The target is a DUF6879 domain-containing protein from Actinomycetes.

Target sequence: MVDLVSGVEFDRLFRSFRDTAFRLETQGVYREPVEDEPLRRFLNGEPPDDAWLASWTDNVRAATSEGRSFRRVRVLTEPLTDYLRFEMDLALRANLPAGEEIRSLSMSEAKSLGLPLGTDFWMFDDHQVGVMHFGDRGMLGLEMITDTAEIAQYRQWRDRAWNAAAPAKEWAVLVR

Starting minibinder sequence: NMTVEETKKEAEKIIDSLLDALARGGMQAFDYIEYRMKYAKADGNMLLFNLLKMIKDEAKRAQ

A model of the two together, with the target as the first chain:
């Protein structure tokens, strides 16, 4: 029986951290309802409109102005899925300009680093870890990890991923 | 020219997706409502626009 953090409590995590928020992304496709229409527009070549992401990018911008960091490592399928192309194109227009730091790893690099492929997580300030649970229609919530040995393992995974991953200048060519 | 039935079915799909987004949280849920309202209005789909507005107003009261 697992209690999941969602809703207002989930949102508060992204406003209340003191130093860093780190995300590992391991999937080639996420089925998030708020992305259904933006993704459809992207796939049909319609002009981009990123207004659906405004609260996120406003929060990233506020955090960056305060010296707090949003960081993300995205594991990329080979070849890229259409979803990852959408996400990377969006990041160049919205997430990166807001100040989010996004790096990428190939699937083979992620495997060689021993990363927990299939386990997406957020880590806040080196000590709060939320493992993401997904249903058939997007994220259900975060399972908060309290065991100190497990949290230490997530720190090692975060450091391996972040230090090895390619910065935006290197992965941006993949969407051109 | 969409029929009334086609418009109703599309609205139901959009509303179901929105209710899922609201139930799971995330700061983009209200951004997404506004996003869909913008395009509903631009398409002249005022039934959908008004339904989305009602849902937005109700969700805000529940907060």
């Amino acid at each position: 029986m697992v209690d999941l953090v969602s809703g207002v409590e989930f949102d508060r995590l992204f406003r209340s951290f003191r130093d860093t928020a780190f995300r590992l992304e391991t999937q080639g496709v996420y089925r998030e309802p708020v992305e259904d229409e933006p993704l459809r527009r992207f796939l049909n070549g319609e002009p981009p409109d990123d207004a659906w992401l405004a609260s996120w990018t406003d929060n990233v911008r506020a955090a960056t102005s305060e010296g707090r960091s949003f960081r993300r490592v995205r594991v990329l399928t080979e070849p890229l899925t259409d979803y990852l192309r959408f996400e990377m194109d969006l990041a160049l227009r919205a997430n990166l300009p807001a100040g989010e730091e996004i790096r990428s790893l190939s699937m083979s690099e992620a495997k060689s680093l021993g990363l927990p492929l299939g386990t997406d997580f957020w880590m806040f300030d080196d000590h709060q870890v939320g493992v993401m649970h997904f249903g058939d229609r997007g994220m259900l919530g975060l399972e908060m990890i309290t065991d100190t040995a497990e949290i230490a393992q997530y720190r090692q995974w975060r450091d391996r991923a972040w230090n090895a991953a390619a910065p935006a200048k290197e992965w941006a060519v993949l969407v051109r | 020219n969409m029929t009334v039935e086609e418009t109703k079915k599309e609205a139901e799909k959009i509303i179901d997706s929105l209710l899922d987004a609201l139930a799971r949280g995330g700061m983009q849920a209200f951004d997404y409502i506004e996003y869909r309202m913008k395009y509903a209005k631009a398409d002249g789909n005022m039934l959908l626009f008004n339904l989305l507005k009602m849902i937005k107003d109700e969700a805000k009261r529940a907060q």

All structures and outcomes here are computed predictions, not measurements, and real binding may differ.

The first design carries p.Ala21Ile in binder helix 1, where alanine only grazes target Pro33 and Val34. With this mutation, the complex is predicted to be more stable than with the starting binder. Isoleucine rests against both residues, probably burying more nonpolar surface. This design becomes the reference, the best so far, on which further mutations are made.

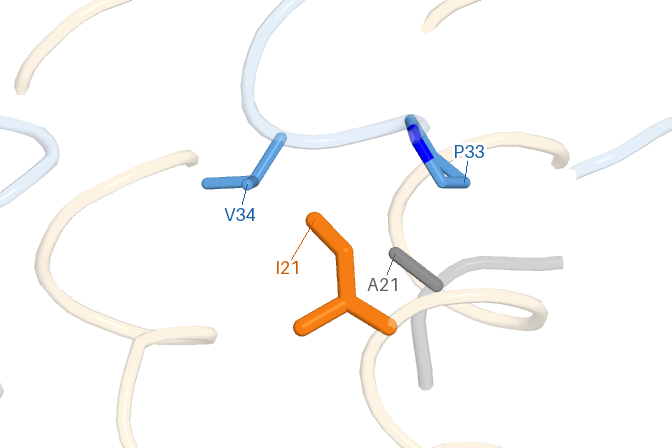
p.Ala21Ile beside target Pro33 and Val34, with the old side chain gray, the new one orange and target residues blue. Only one of the repeated predictions is pictured each time, with dashes for its possible hydrogen bonds; only those that persist from model to model count as bonds in the text.

The mutation p.Ile21Val shortens the side chain lying on target Pro33 and Val34. It weakens predicted binding. Valine keeps both partners but may fit less snugly, and binder Gln28 loses a hydrogen bond to the backbone of target Trp52. Ile21 stays.

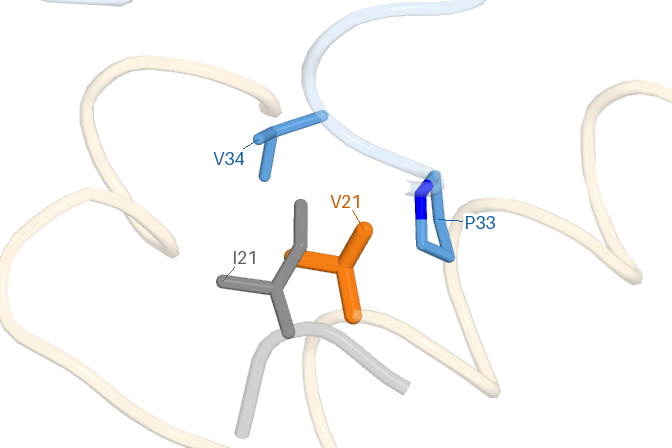
p.Ile21Val beside target Pro33 and Val34.

The next design combines p.Lys9Glu, p.Ser17Ile and p.Tyr39His. Lys9 has no steady target contact, while Ser17 hydrogen-bonds to target Asp36, and Tyr39 to target Arg41 and Asp49. Predicted binding falls far below the reference. Ile17 trades its hydrogen bond for contact with target Pro33, His39 keeps its bonds but stops packing against Arg41, and binder Arg36 loses its salt bridge to target Glu37. No single mutation can be blamed from this design.

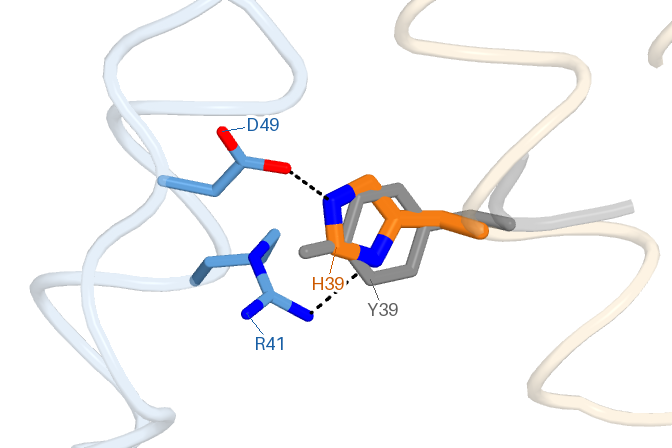
p.Tyr39His beside target Arg41 and Asp49.

In the binder's loop, p.Met27Lys replaces a methionine lying against target Ser55 and Trp56. Computed binding comes out far weaker than for the reference. No reliable bound arrangement emerges, perhaps because a charge is costly to bury beside tryptophan.

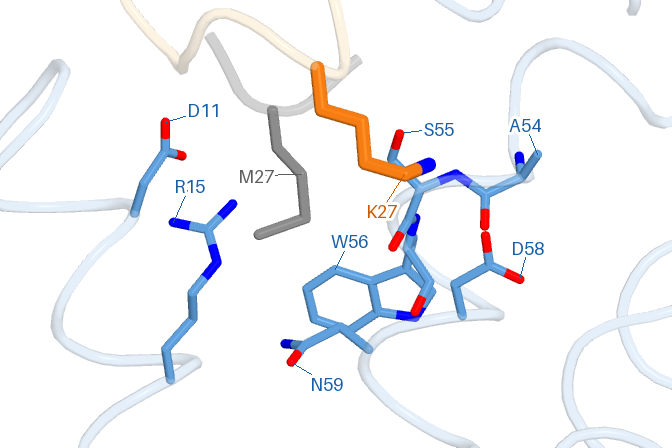
p.Met27Lys overlaid on the reference pose, near target Asp11, Arg15, Ser55 and Trp56.

The mutation p.Ala23Glu alters a helix 1 residue whose backbone hydrogen-bonds to target Ser6 and Gly7. The complex is predicted to be much looser. The binder cannot be placed with confidence; so close a backbone approach may leave little room for a carboxylate.

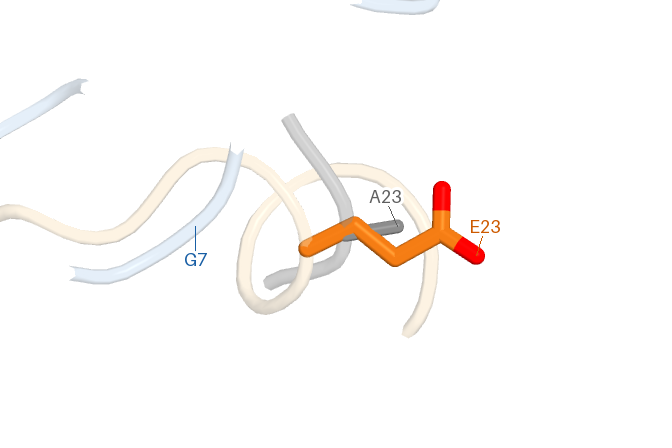
p.Ala23Glu overlaid on the reference pose, near target Gly7.

In helix 2, p.Tyr39Arg replaces the tyrosine that lies against and bonds to target Arg41 and Asp49. According to the structural model, binding decreases greatly. Arginine forms a salt bridge with Asp49 but brings its positive charge near Arg41, and repulsion plausibly outweighs the gain.

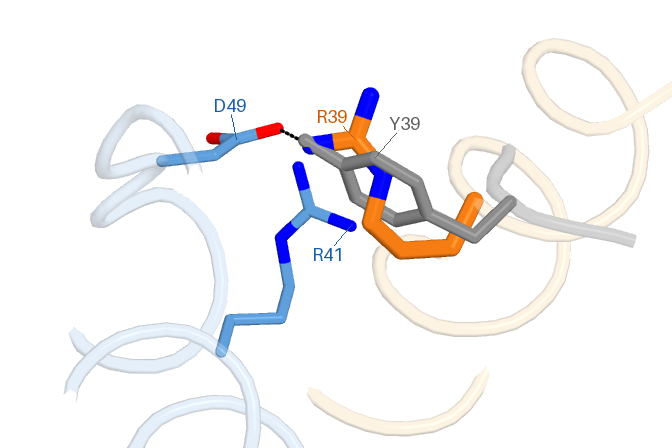
p.Tyr39Arg beside target Arg41 and Asp49.

Also in helix 2, p.Tyr32Ile replaces a tyrosine that contacts target Val34 and hydrogen-bonds to target Asp36. The resulting complex is expected to be far less stable. Its geometry is uncertain, but isoleucine has neither ring nor hydroxyl, and either loss could matter.

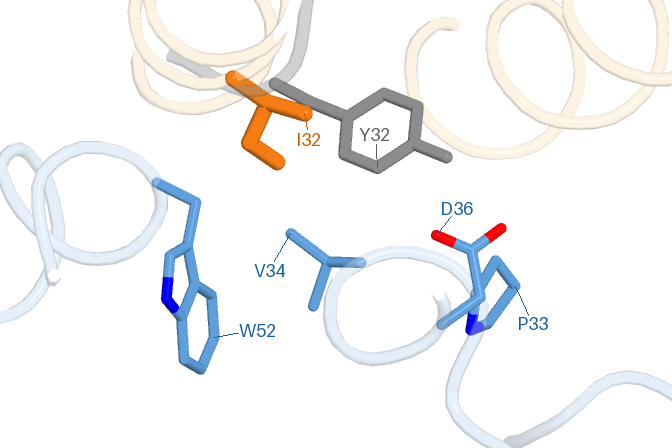
p.Tyr32Ile overlaid on the reference pose, near target Pro33, Val34, Asp36 and Trp52.

Another design joins p.Ile15Lys, p.Gln28Ile and p.Met54Lys. Of the old residues, only Gln28 steadily meets the target, touching Val34 and bonding to the Trp52 backbone. Together the mutations strengthen predicted binding. Ile28 nestles among target Val34, Trp52, Leu53, Ser55 and Trp56, while neither lysine makes steady contact. Filling this largely hydrophobic pocket is the likely benefit, although it is not tested alone. All three mutations enter the reference.

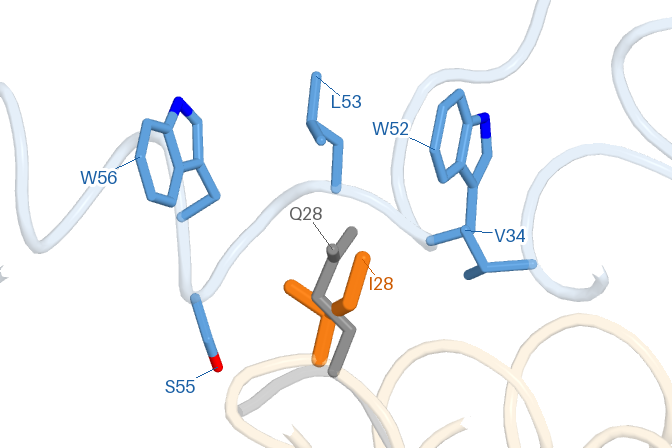
p.Gln28Ile among target Val34, Trp52, Leu53, Ser55 and Trp56.

Taken alone, p.Ser17Ile changes a serine that now only brushes target Pro33, Asp36 and Arg137. Modelled binding drops sharply against the reference, and no dependable pose is found. Both designs with Ile17 fare badly, suggesting that a bulky nonpolar group suits this partly charged edge poorly.

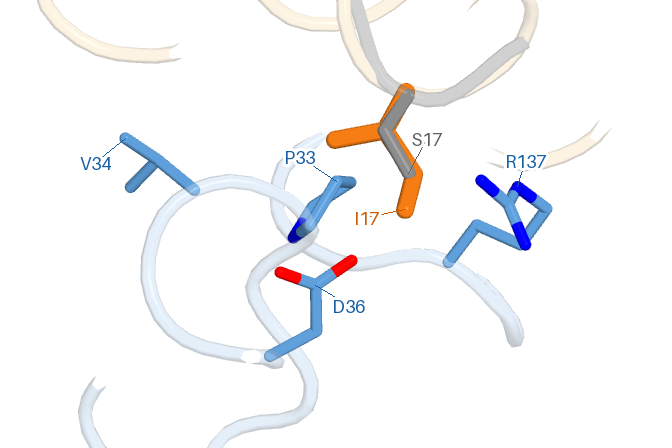
p.Ser17Ile overlaid on the reference pose, near target Pro33, Asp36 and Arg137.

The mutation p.Met27Ile replaces the methionine now spanning target Ser55, Trp56 and Asn59. Predicted binding comes out far weaker. Isoleucine keeps the backbone hydrogen bond to target Asp11 but packs only against Ser55, apparently lacking the reach of an unbranched chain.

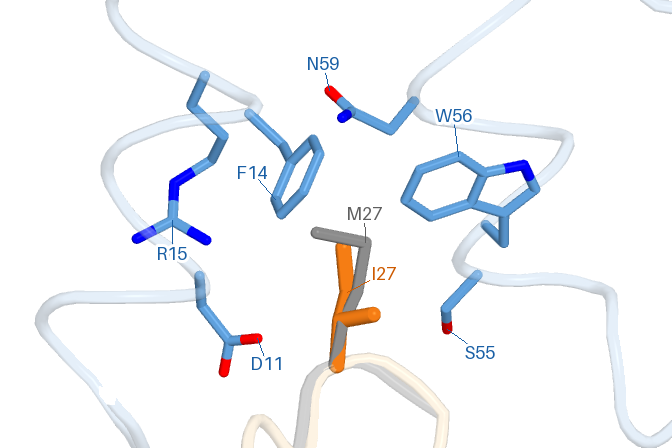
p.Met27Ile near target Asp11, Ser55, Trp56 and Asn59.

With p.Tyr32Phe, the ring beside target Val34 sheds the hydroxyl that bonds to target Asp36. The modelled complex is much looser than the reference. The binder adopts a different pose, with Phe32 against target Leu80, Met88 and Leu174, which suggests that the hydroxyl helps specify the original site.

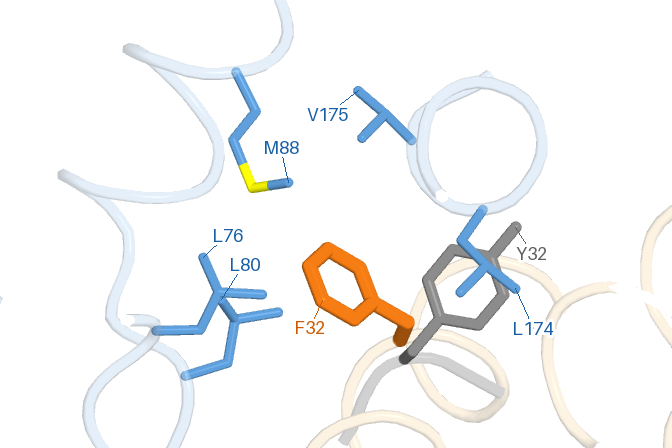
p.Tyr32Phe near target Leu80, Met88 and Leu174, with the reference binder overlaid on the new pose.

The mutation p.Met27Leu puts another nonpolar residue where methionine meets target Ser55, Trp56 and Asn59. In the model it decreases binding. Leucine holds Ser55 and Trp56 but misses Asn59. The penalty is milder than for isoleucine, consistent with reach mattering here.

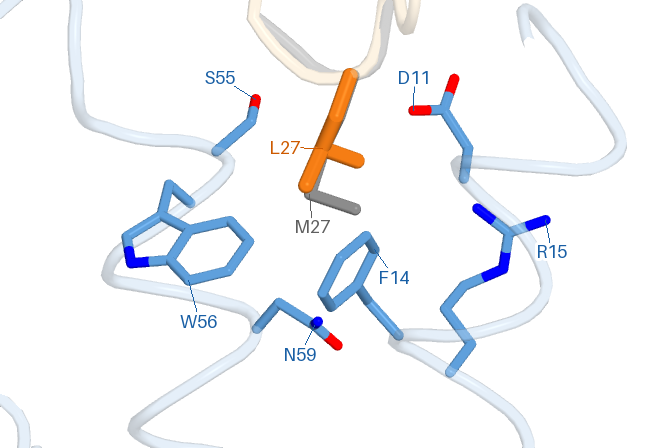
p.Met27Leu near target Asp11, Ser55, Trp56 and Asn59.

In helix 2, p.Asp31His replaces an aspartate that leans on target Trp52 and hydrogen-bonds to both backbone and side chain of target Ser55. The complex is expected to be far less stable. No trustworthy pose results; a histidine ring probably cannot reproduce the compact carboxylate's bonds.

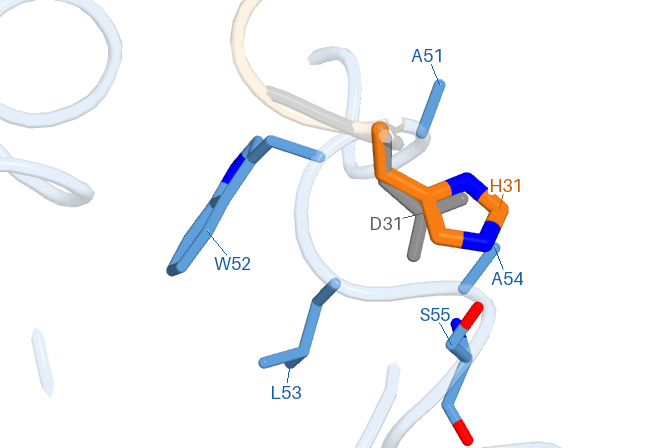
p.Asp31His overlaid on the reference pose, near target Trp52 and Ser55.

The mutation p.Arg36His changes an arginine that forms salt bridges with target Asp36 and Glu37. It weakens predicted binding. Histidine scarcely reaches Glu37, and binder Tyr32 loses its hold on Asp36. A shorter, mostly neutral side chain seems a poorer match for this acidic patch.

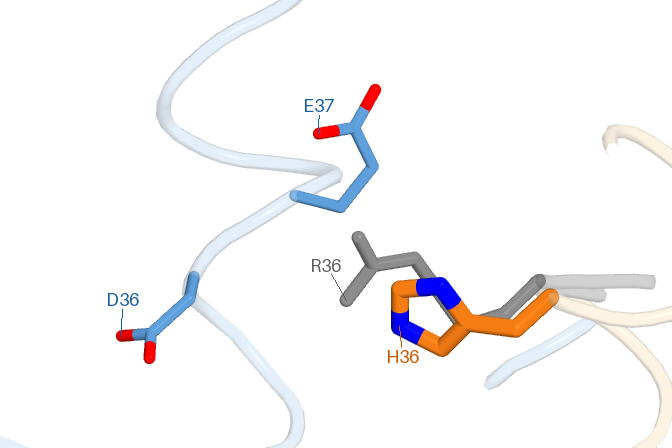
p.Arg36His beside target Asp36 and Glu37.

The mutation p.Ile21Ala restores alanine where isoleucine rests on target Pro33 and Val34. Predicted binding rises above the reference. Ala21 only skims Val34, but binder Ser17 now meets Pro33. Binder Arg24 gains contact with target Leu140 and escapes a close like-charge approach to target Arg137, while losing a bond to the target's Met139 backbone. Isoleucine is favored in the earlier background, so the preference appears to depend on context, perhaps because Ile28 now covers Val34. This design becomes the reference.

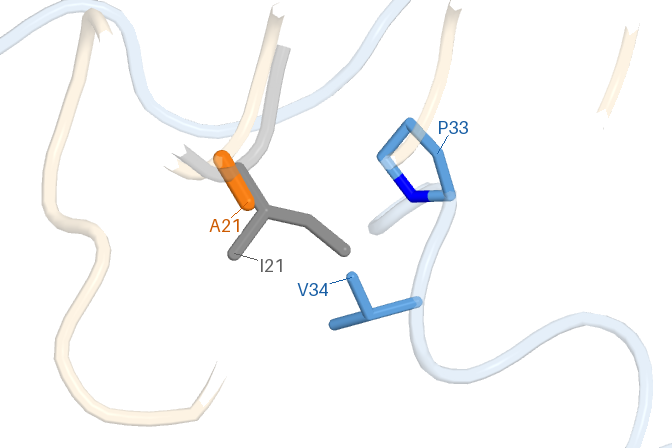
p.Ile21Ala beside target Pro33 and Val34.

The next design combines p.Ile28Met, p.Asp31Tyr and p.Tyr35Ala. Ile28 fills the hydrophobic pocket, Asp31 bonds to target Ser55, and Tyr35 lies across target Glu37, Pro38, Asp49 and Trp52. Computed binding comes out far weaker, with no well-defined pose. Disturbing several central contacts probably explains this, though their shares cannot be separated.

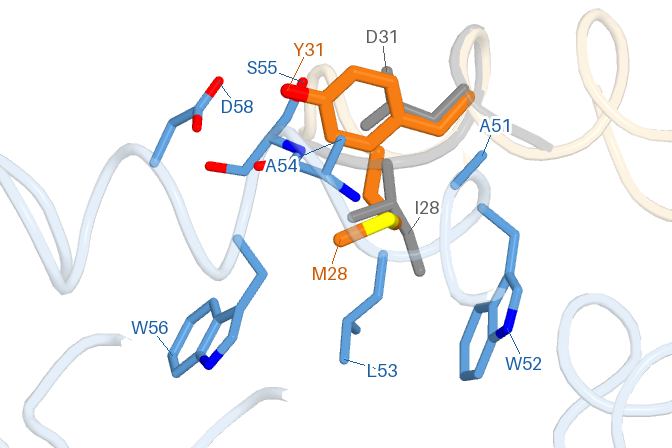
p.Ile28Met and p.Asp31Tyr overlaid on the reference pose, near target Trp52, Leu53, Ser55 and Trp56.

A design with p.Ile28Phe, p.Tyr32Ala and p.Tyr35Thr changes the same pocket residue and both tyrosines that line target Val34, Asp36 and Pro38. The complex is predicted to be much looser, and the binder's placement is unresolved. Crowding in the pocket and loss of the tyrosine rings may each contribute.

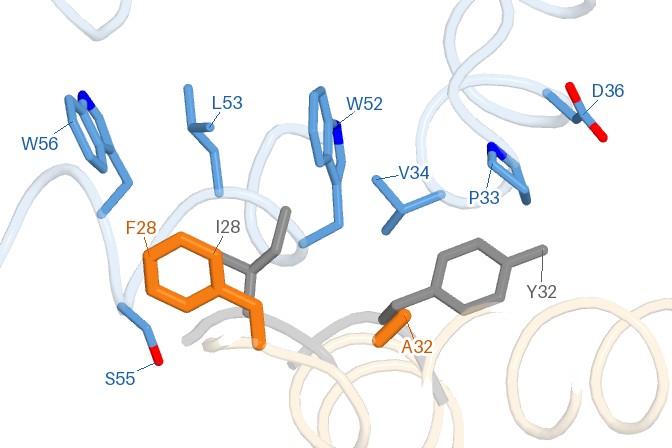
p.Ile28Phe and p.Tyr32Ala near target Val34, Asp36, Trp52 and Trp56.

In the loop, p.Gly25Leu replaces a glycine in faint contact with target Gly7, Phe10 and Asp11. The model indicates a large decrease in binding and yields no convincing pose. Leucine may crowd the target or distort a turn that needs glycine's flexibility.

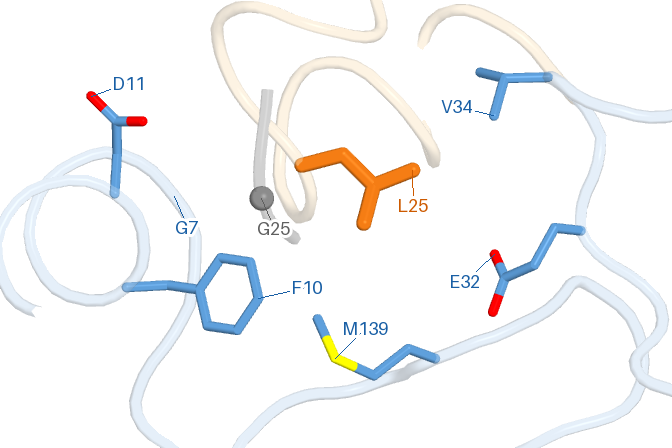
p.Gly25Leu near target Gly7, Phe10 and Asp11.

The best design overall carries p.Ile15Lys, p.Gln28Ile and p.Met54Lys, with alanine at position 21 as at the start. Its interface is confidently modelled, and its predicted binding is far better than that of the starting binder.

Final sequence: NMTVEETKKEAEKIKDSLLDALARGGMIAFDYIEYRMKYAKADGNMLLFNLLKKIKDEAKRAQ

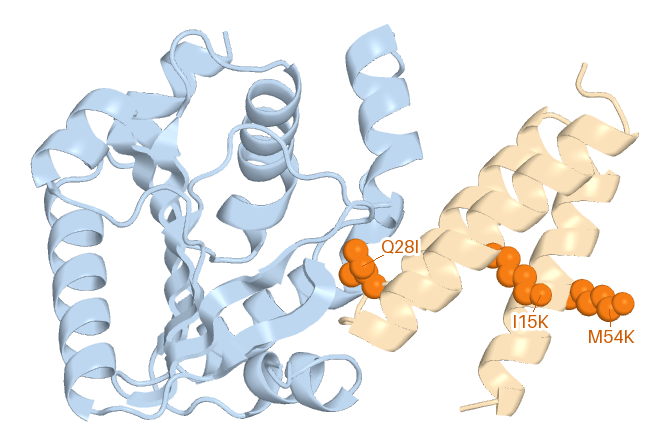
The final complex, with the target pale blue, the binder pale orange and side chains that differ from the start as orange spheres.

The predictions favor a binder whose loop supplies hydrophobic packing: isoleucine at 28 for the pocket of target Val34, Trp52, Leu53 and Trp56, and long, unbranched, uncharged methionine at 27. Binder Ala23 and Gly25 are best kept small, probably so that the nearby backbone can bond to target Ser6, Gly7 and Asp11.

Along helix 2, they favor Asp31 for target Ser55, Tyr32 with its hydroxyl for target Asp36, and Arg36 for the acidic patch. Binder Tyr35 offers broad aromatic contact, though it is never varied alone, and Lys38 and Tyr39 engage target Asp49. The changes to avoid are a positive charge at 39 beside target Arg41, nonpolar bulk at 17, and charge or branching at 27. The preferred size at 21 appears to depend on the rest of the binder.